Redesigning a nanobody against a DUF2262 protein

The target was a DUF2262 domain-containing protein from Bacillota, possibly represented here by just one of its domains.

Target sequence: MNFDESLQQYTYEHEGVTFVWDEEPDCDFIDKVELLSKNYQENLNRIINFMLADLKEMYGEVSEEDVKNKLGKPIIDYNQGIVSYCEQTFDDWHLFEFEFLDDQFETLKCFSVNG

Its site combined N-terminal strands and loops with a second, acidic loop further along the chain. The binder was a 121-residue nanobody.

Starting sequence: QVQLVESGGALVQPGGSLRLSCAASGFTFSIYGMRWYRQAPGKEREWVAYINSAGDYTSYEDSVKGRFTISRDDARNTVYLQMNSLKPEDTAVYYCAKLHLRRSEYAVDSWGQGTQVTVSS

Predicted complex (target, then binder):
Amino acid sequence: MNFDESLQQYTYEHEGVTFVWDEEPDCDFIDKVELLSKNYQENLNRIINFMLADLKEMYGEVSEEDVKNKLGKPIIDYNQGIVSYCEQTFDDWHLFEFEFLDDQFETLKCFSVNG
Amino acid sequence: QVQLVESGGALVQPGGSLRLSCAASGFTFSIYGMRWYRQAPGKEREWVAYINSAGDYTSYEDSVKGRFTISRDDARNTVYLQMNSLKPEDTAVYYCAKLHLRRSEYAVDSWGQGTQVTVSS
């Protein structure tokens, strides 16, 4: 676990997911991050379906498989409840983001394509 | 404090090769994507190459595709640009750039000072 001076946040990577944290994590941090990473991966199809219509409107013909291959590494800000994709390969200009309201990623809100 | 220091720029003949390096410090190098840009005199700075944080995806501007290769060494906090088959039109100041993780308005967060590449005819 590292504090990133550029972000002014703590960072942690687990199985292709980057977590960012405002405050020094407590003693259960690793277990929580590993659980969140697992929940993200297990619910990826639901997450993709949540954003698919907006991506089709922006980029045209887009399949679920296209999203899996082009979405890139998620960055999860647990304090704000936001997932960001700054390495998506649909284009070179946009950041994808959404809000999550629970650790199971069951309630997702506010998908946006920012640029 | 974020620092990006480019090196390796030189004067070379057409058809020659150079390897540029960009040493990075002041941030968690392994979580950021990195880019090379270049700027010829009187022209706008243009994108050249991109490598993602994991190093498993790269992309290139059309005019350098097949000639230039971007790579990274996370153990040394360094990104490289291998330039082969250099042409006079590759003459420019080359900049490495750190991308922002979550800034919606800009991809590039920080720039280096640049290193001059000159390909003489």

Residues are numbered sequentially along each chain, not by an antibody scheme. All structures and outcomes below are computed predictions, and none was tested experimentally.

At the start, the nanobody's CDR1 reached target Asp4, Lys73, Glu87 and Asp92, while CDR2 met target Lys73, Glu87 and Thr89. In CDR3, Leu101 rested against target Leu7 and Ile75, and Arg102 engaged target Gln9 and Asp77. Each trial modified the working design, meaning the best one so far.

Trial 1. For Thr28→Tyr + Ser53→Lys + Tyr57→Arg, predicted binding deteriorated sharply from the starting design. Thr28 had hydrogen-bonded to target Asp4, Ser53 to target Lys73 and Glu87, and Tyr57 had leaned on target Thr89. The variant could not be placed reliably. Enlarging two small hydrogen-bonding residues may have crowded the interface, but no single replacement could be blamed.

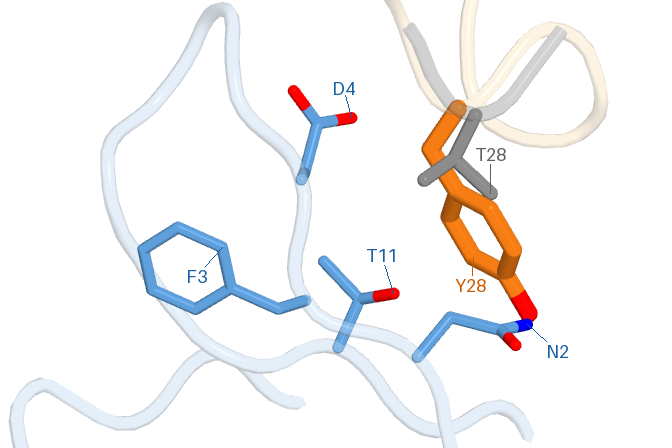
Thr28→Tyr is laid onto the earlier pose, with the old side chain gray, the new one orange, and target Asn2, Phe3, Asp4 and Thr11 blue. Only one of the repeated predictions is pictured each time, with dashes for its possible hydrogen bonds; the discussion ignores those that don't recur across predictions.

Trial 2. Modelled binding of His100→Ser + Ser104→Gly + Glu105→Pro showed a gain over the starting design. Position 104 gave up packing on target Asn114 and a backbone hydrogen bond with target Gly115. Where Glu105 had only grazed that glycine, Pro105 settled against target Asp92, Trp93 and His94. Position 100 stayed in faint contact with target Cys86. A flexible glycine beside a rigid proline may have turned CDR3 toward the acidic loop. All three replacements entered the working design.

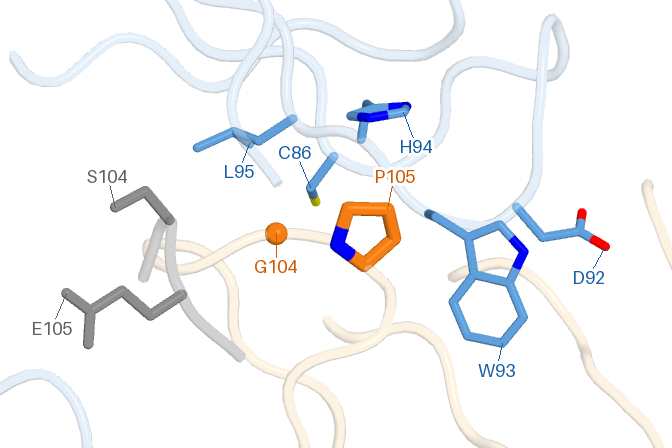
Glu105→Pro and Ser104→Gly appear near target Asp92, Trp93 and His94, with the old binder laid onto the new pose.

Trial 3. Ser100→His + Pro105→Glu + Tyr106→Leu weakened predicted binding versus the working design. The restored Glu105 left target Asp92, Trp93 and His94 for Gly115, and His100 had no lasting contact. Leu106 kept the tyrosine's packing on target Trp93 and added Cys86, while binder Asp109 gained a hydrogen bond to target Ser6. These additions apparently could not offset the two reversions.

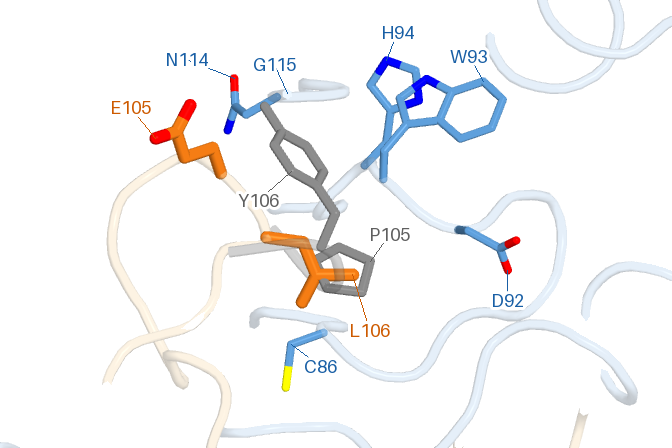
Pro105→Glu and Tyr106→Leu appear near target Cys86, Trp93 and Gly115, with the old binder laid onto the new pose.

Trial 4. With Tyr32→Ser in place, the binder was predicted to fall far short of the working design. Tyr32 had packed against target Asp4 and hydrogen-bonded to both Asp4 and Ser6, whereas serine merely brushed target Glu87. Both side chains carry a hydroxyl, so the ring's reach and packing surface probably mattered.

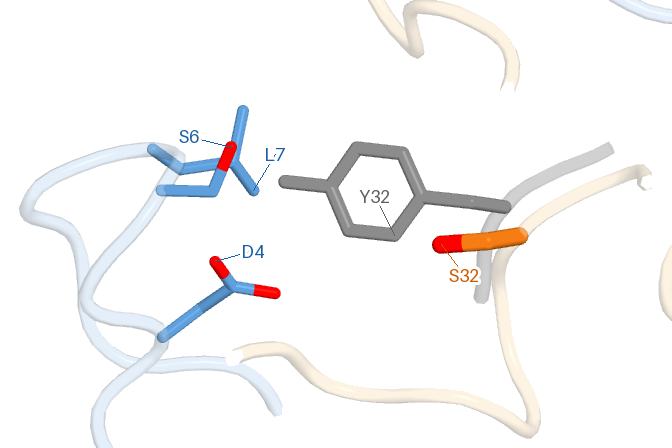
Tyr32→Ser is shown with target Asp4, Ser6 and Leu7.

Trial 5. Phe27→Asn + Ser30→Arg + Ser59→Met left computed affinity greatly diminished. Phe27 had lightly touched target Asp4 and Ser6, Ser30 had skimmed target Glu13 and Lys73, and Ser59 had no stable partner. No dependable binding arrangement emerged, and those sparse contacts did not explain so large a loss.

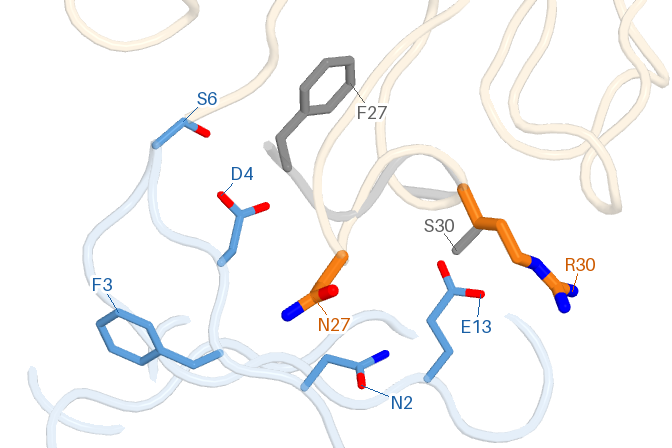
Ser30→Arg and Phe27→Asn are laid onto the earlier pose near target Asp4, Ser6 and Glu13.

Trial 6. For Phe27→Gln, predicted binding remained essentially unchanged. The amide turned a light contact with target Asp4 into a hydrogen bond, and binder Arg102 gained packing on target Leu7. However, binder Thr28 lost its own hydrogen bonds to target Asp4, suggesting an even trade. The working design kept Phe27.

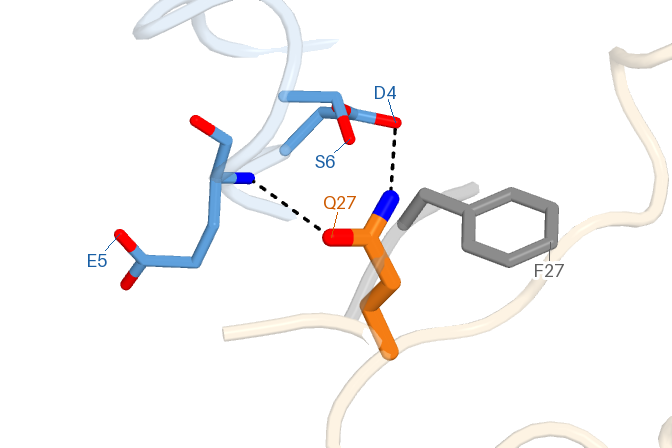
Phe27→Gln appears beside target Asp4, Glu5 and Ser6, with the old binder laid onto the new pose.

Trial 7. Modelled binding of Phe27→Ile + Tyr32→Arg + Tyr57→Arg showed a loss relative to the working design. Ile27 packed against target Asp4, Arg32 formed a salt bridge to it, and Arg57 preserved contact with target Thr89. CDR1 also gained contacts with target Glu5, Thr11 and Glu13. Yet Tyr32's hydrogen bonds and packing disappeared, as did the bond from binder Ser53 to target Lys73. The lost interactions may have been worth more than the new ones.

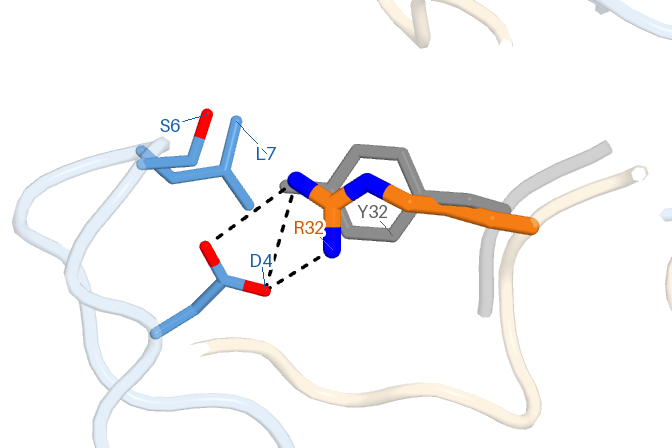
Tyr32→Arg is shown with target Asp4, Ser6 and Leu7.

Trial 8. Ser53→Trp severely weakened predicted binding. Serine had linked target Lys73 and Glu87 through hydrogen bonds, and the variant had no trustworthy pose. The bulky indole probably could neither fit this polar spot nor stand in for the hydroxyl.

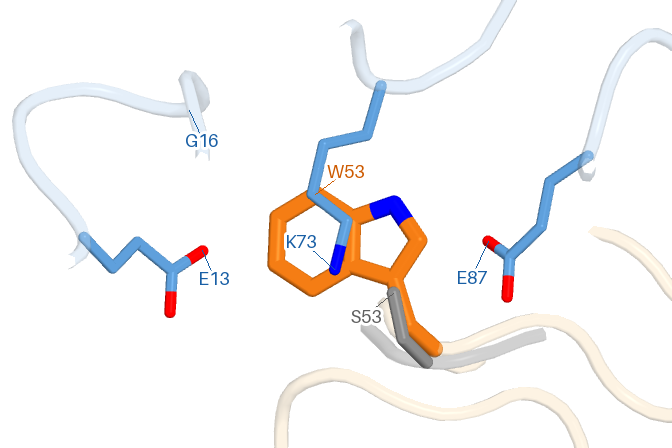
Ser53→Trp is shown with target Glu13, Gly16, Lys73 and Glu87.

Trial 9. With Ser100→His in place, the binder was predicted to underperform the working design. Serine's faint contact with target Cys86 vanished, and binder Arg102 lost its hydrogen bond to target Gln9. This isolated reversion supported a contribution from Ser100 in trial 2, perhaps because a small residue let CDR3 position its neighbours better.

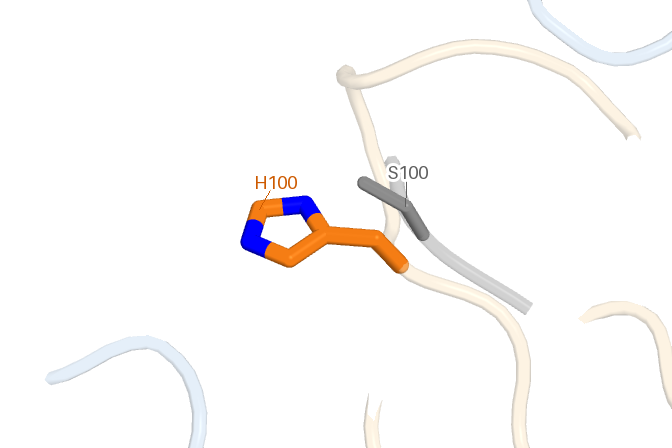
Ser100→His is shown with no target residue close enough to draw.

Trial 10. Arg35→Tyr left computed affinity diminished. Arg35 had only just reached target Asp92, and tyrosine found no lasting partner. Binder Arg102 also traded its hydrogen bond to target Gln9 for one to the backbone of target Leu7. Removing a positive charge near the acidic loop plausibly cost attraction, which does not require close contact.

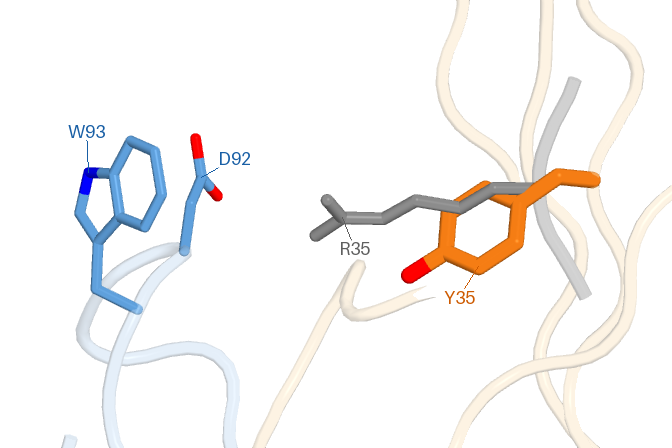
Arg35→Tyr is shown with target Asp92 and Trp93.

Trial 11. For Arg103→Gly, predicted binding improved over the working design. Arginine had grazed target Leu95, and glycine made similarly light contact with it and target Cys86. Nearby, binder Pro105 gained packing against target Gln88. Shedding a long, little-used side chain may have let CDR3 settle more closely. Gly103 was carried forward.

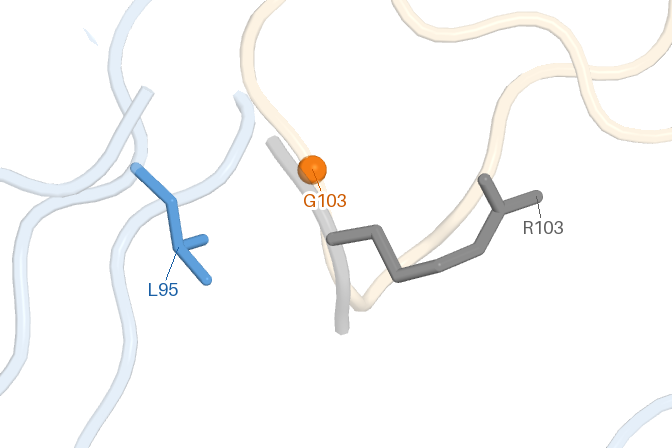
Arg103→Gly is shown beside target Leu95.

Trial 12. Modelled binding of Gly103→Leu fell below that of the working design. Leucine only skimmed target Leu95 and lost the touch on target Cys86, so its hydrophobic surface bought no real packing. With both arginine and leucine behind glycine, small size or backbone freedom seemed to be what counted.

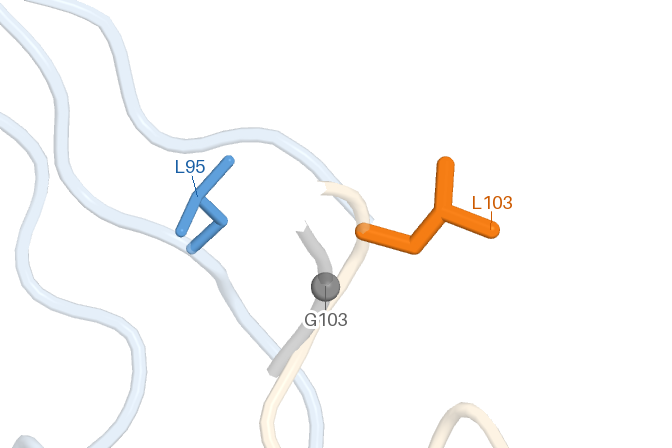
Gly103→Leu is shown beside target Leu95.

Trial 13. Tyr106→Gly strengthened predicted binding. The tyrosine's side-chain hydrogen bond and packing with target Asp92 disappeared, but the backbone hydrogen bond survived. Binder Arg35 now formed a salt bridge with that aspartate, and binder Pro105 gained packing on target Glu87. Removing the ring may have made room for the charge pair. Gly106 joined the working design.

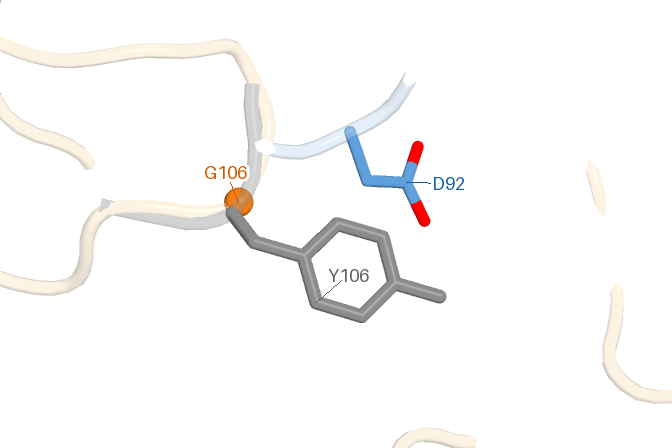
Tyr106→Gly is shown beside target Asp92.

Trial 14. With Ser53→Asp in place, the binder was predicted to perform far worse than the working design. Serine had hydrogen-bonded to target Lys73 and Glu87, whereas the variant could not be positioned with confidence. Although aspartate might attract the lysine, its larger, negative side chain probably fitted poorly beside the glutamate.

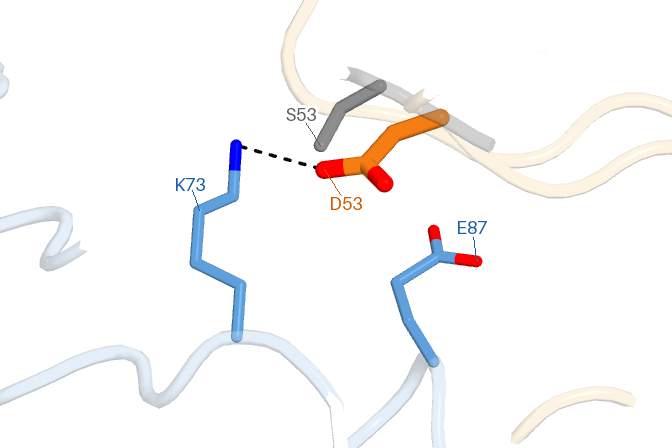
Ser53→Asp is shown with target Lys73 and Glu87.

Trial 15. Asn52→Asp left computed affinity about the same. A marginal contact with target Glu87 became a close approach of like charges. Position 52 was less engaged than position 53, which may explain why it tolerated a carboxylate. The working design retained Asn52.

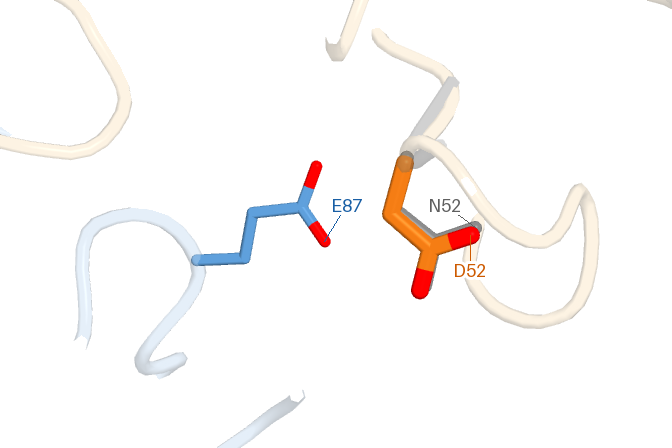
Asn52→Asp is shown beside target Glu87.

Trial 16. For Phe27→Arg + Ile31→Asn + Tyr57→Gln, predicted binding deteriorated steeply, and no reliable pose remained. Ile31 had covered target Thr11, Glu13 and Thr18 while its backbone bonded to target Lys73. Tyr57 had rested on target Thr89, and Phe27 had been peripheral. Making all three more polar may have removed useful packing, though their effects were not separated.

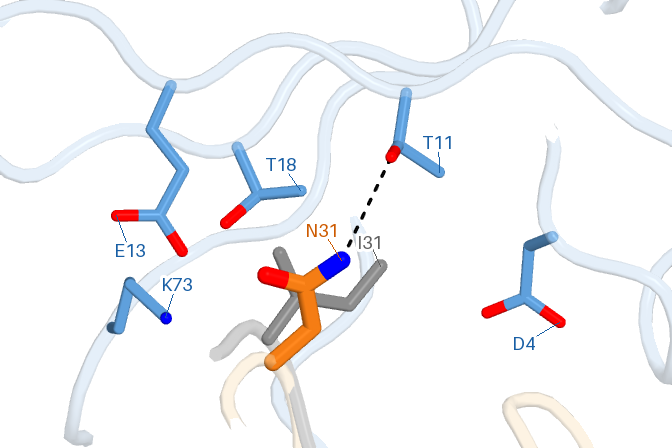
Ile31→Asn is shown with target Thr11, Glu13, Thr18 and Lys73.

Trial 17. Modelled binding of Tyr57→Phe + Gly104→Ser + Pro105→Glu showed a large loss. Phe57 still lay against target Thr89, but the pose shifted. Position 105 gave up packing on target Glu87, Gln88, Asp91 and Asp92, and both it and Ser104 merely brushed the target's C-terminus. Target Asp92 lost its salt bridge to binder Arg35 and its backbone bond to binder Gly106, although binder Arg35 and Tyr37 now bonded to its backbone. The CDR3 reversions therefore seemed the likelier cause.

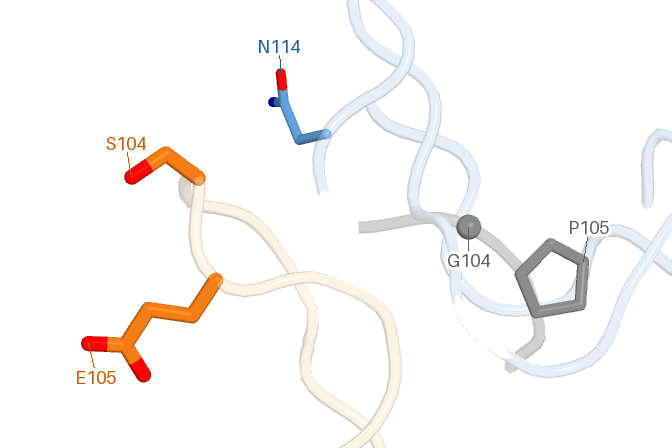
Pro105→Glu and Gly104→Ser appear near target Asn114, with the old binder laid onto the new pose.

Trial 18. Gly26→Lys + Asn52→Arg + Gly103→Tyr weakened predicted binding. Arg52 went beyond asparagine's light touch, packing on target Glu87 and hydrogen-bonding to the backbones of target Lys70 and Glu87. Binder Leu101 added packing on target Cys86, while positions 26 and 103 remained marginal. Meanwhile, binder Tyr32 and Arg102 lost their hydrogen bonds to target Ser6 and Gln9, respectively. Giving up Gly103 may have contributed, as in trial 12.

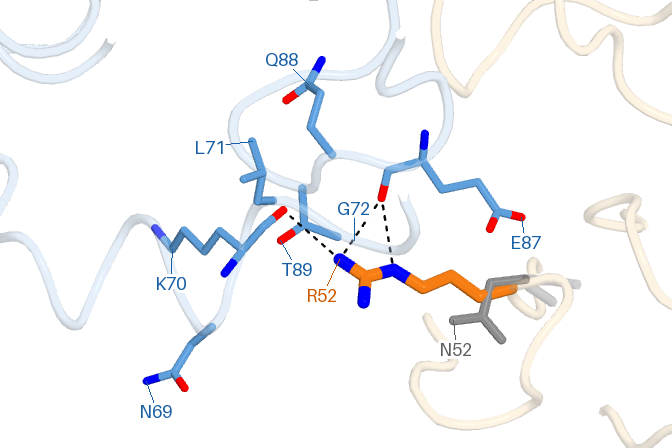
Asn52→Arg is shown with target Lys70, Glu87, Gln88 and Thr89.

The best design was the one from trial 13, carrying His100→Ser + Arg103→Gly + Ser104→Gly + Glu105→Pro + Tyr106→Gly, all in CDR3. It was predicted to bind far better than the start, and its interface was modelled with confidence.

Final sequence: QVQLVESGGALVQPGGSLRLSCAASGFTFSIYGMRWYRQAPGKEREWVAYINSAGDYTSYEDSVKGRFTISRDDARNTVYLQMNSLKPEDTAVYYCAKLSLRGGPGAVDSWGQGTQVTVSS

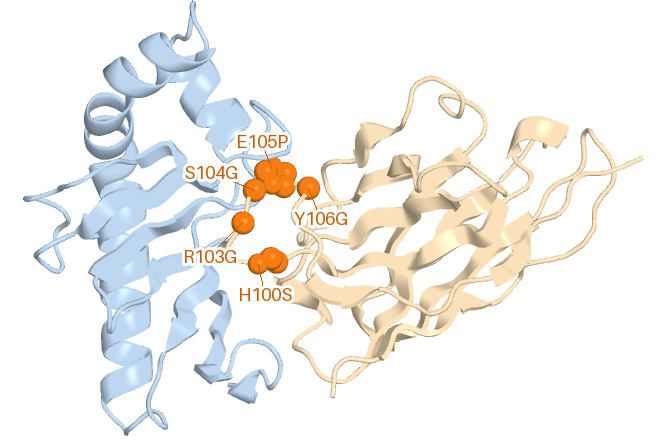
The whole final complex shows the target in pale blue and the binder in pale orange, with side chains that differ from the start as orange spheres.

For this target, the predictions favor preserving the binder's CDR1 and CDR2 contacts. Single replacements supported a tyrosine at 32 to reach target Asp4 and Ser6, a small serine at 53 to link target Lys73 and Glu87, and a positive arginine at 35 near target Asp92. Binder Thr28 also hydrogen-bonded to target Asp4, while binder Ile31 and Tyr57 supplied packing, but these were replaced only in combinations. Binder Leu101 and Arg102, lying against target Leu7, were never varied.

In CDR3, the predictions favor small residues around a proline: serine at 100, glycines at 103, 104 and 106, and Pro105 against the target's acidic loop, although positions 104 and 105 were never tested alone. They argue against bulk at binder positions 100, 103 and 106, bulk or negative charge at 53, and new contacts bought at the expense of established hydrogen bonds.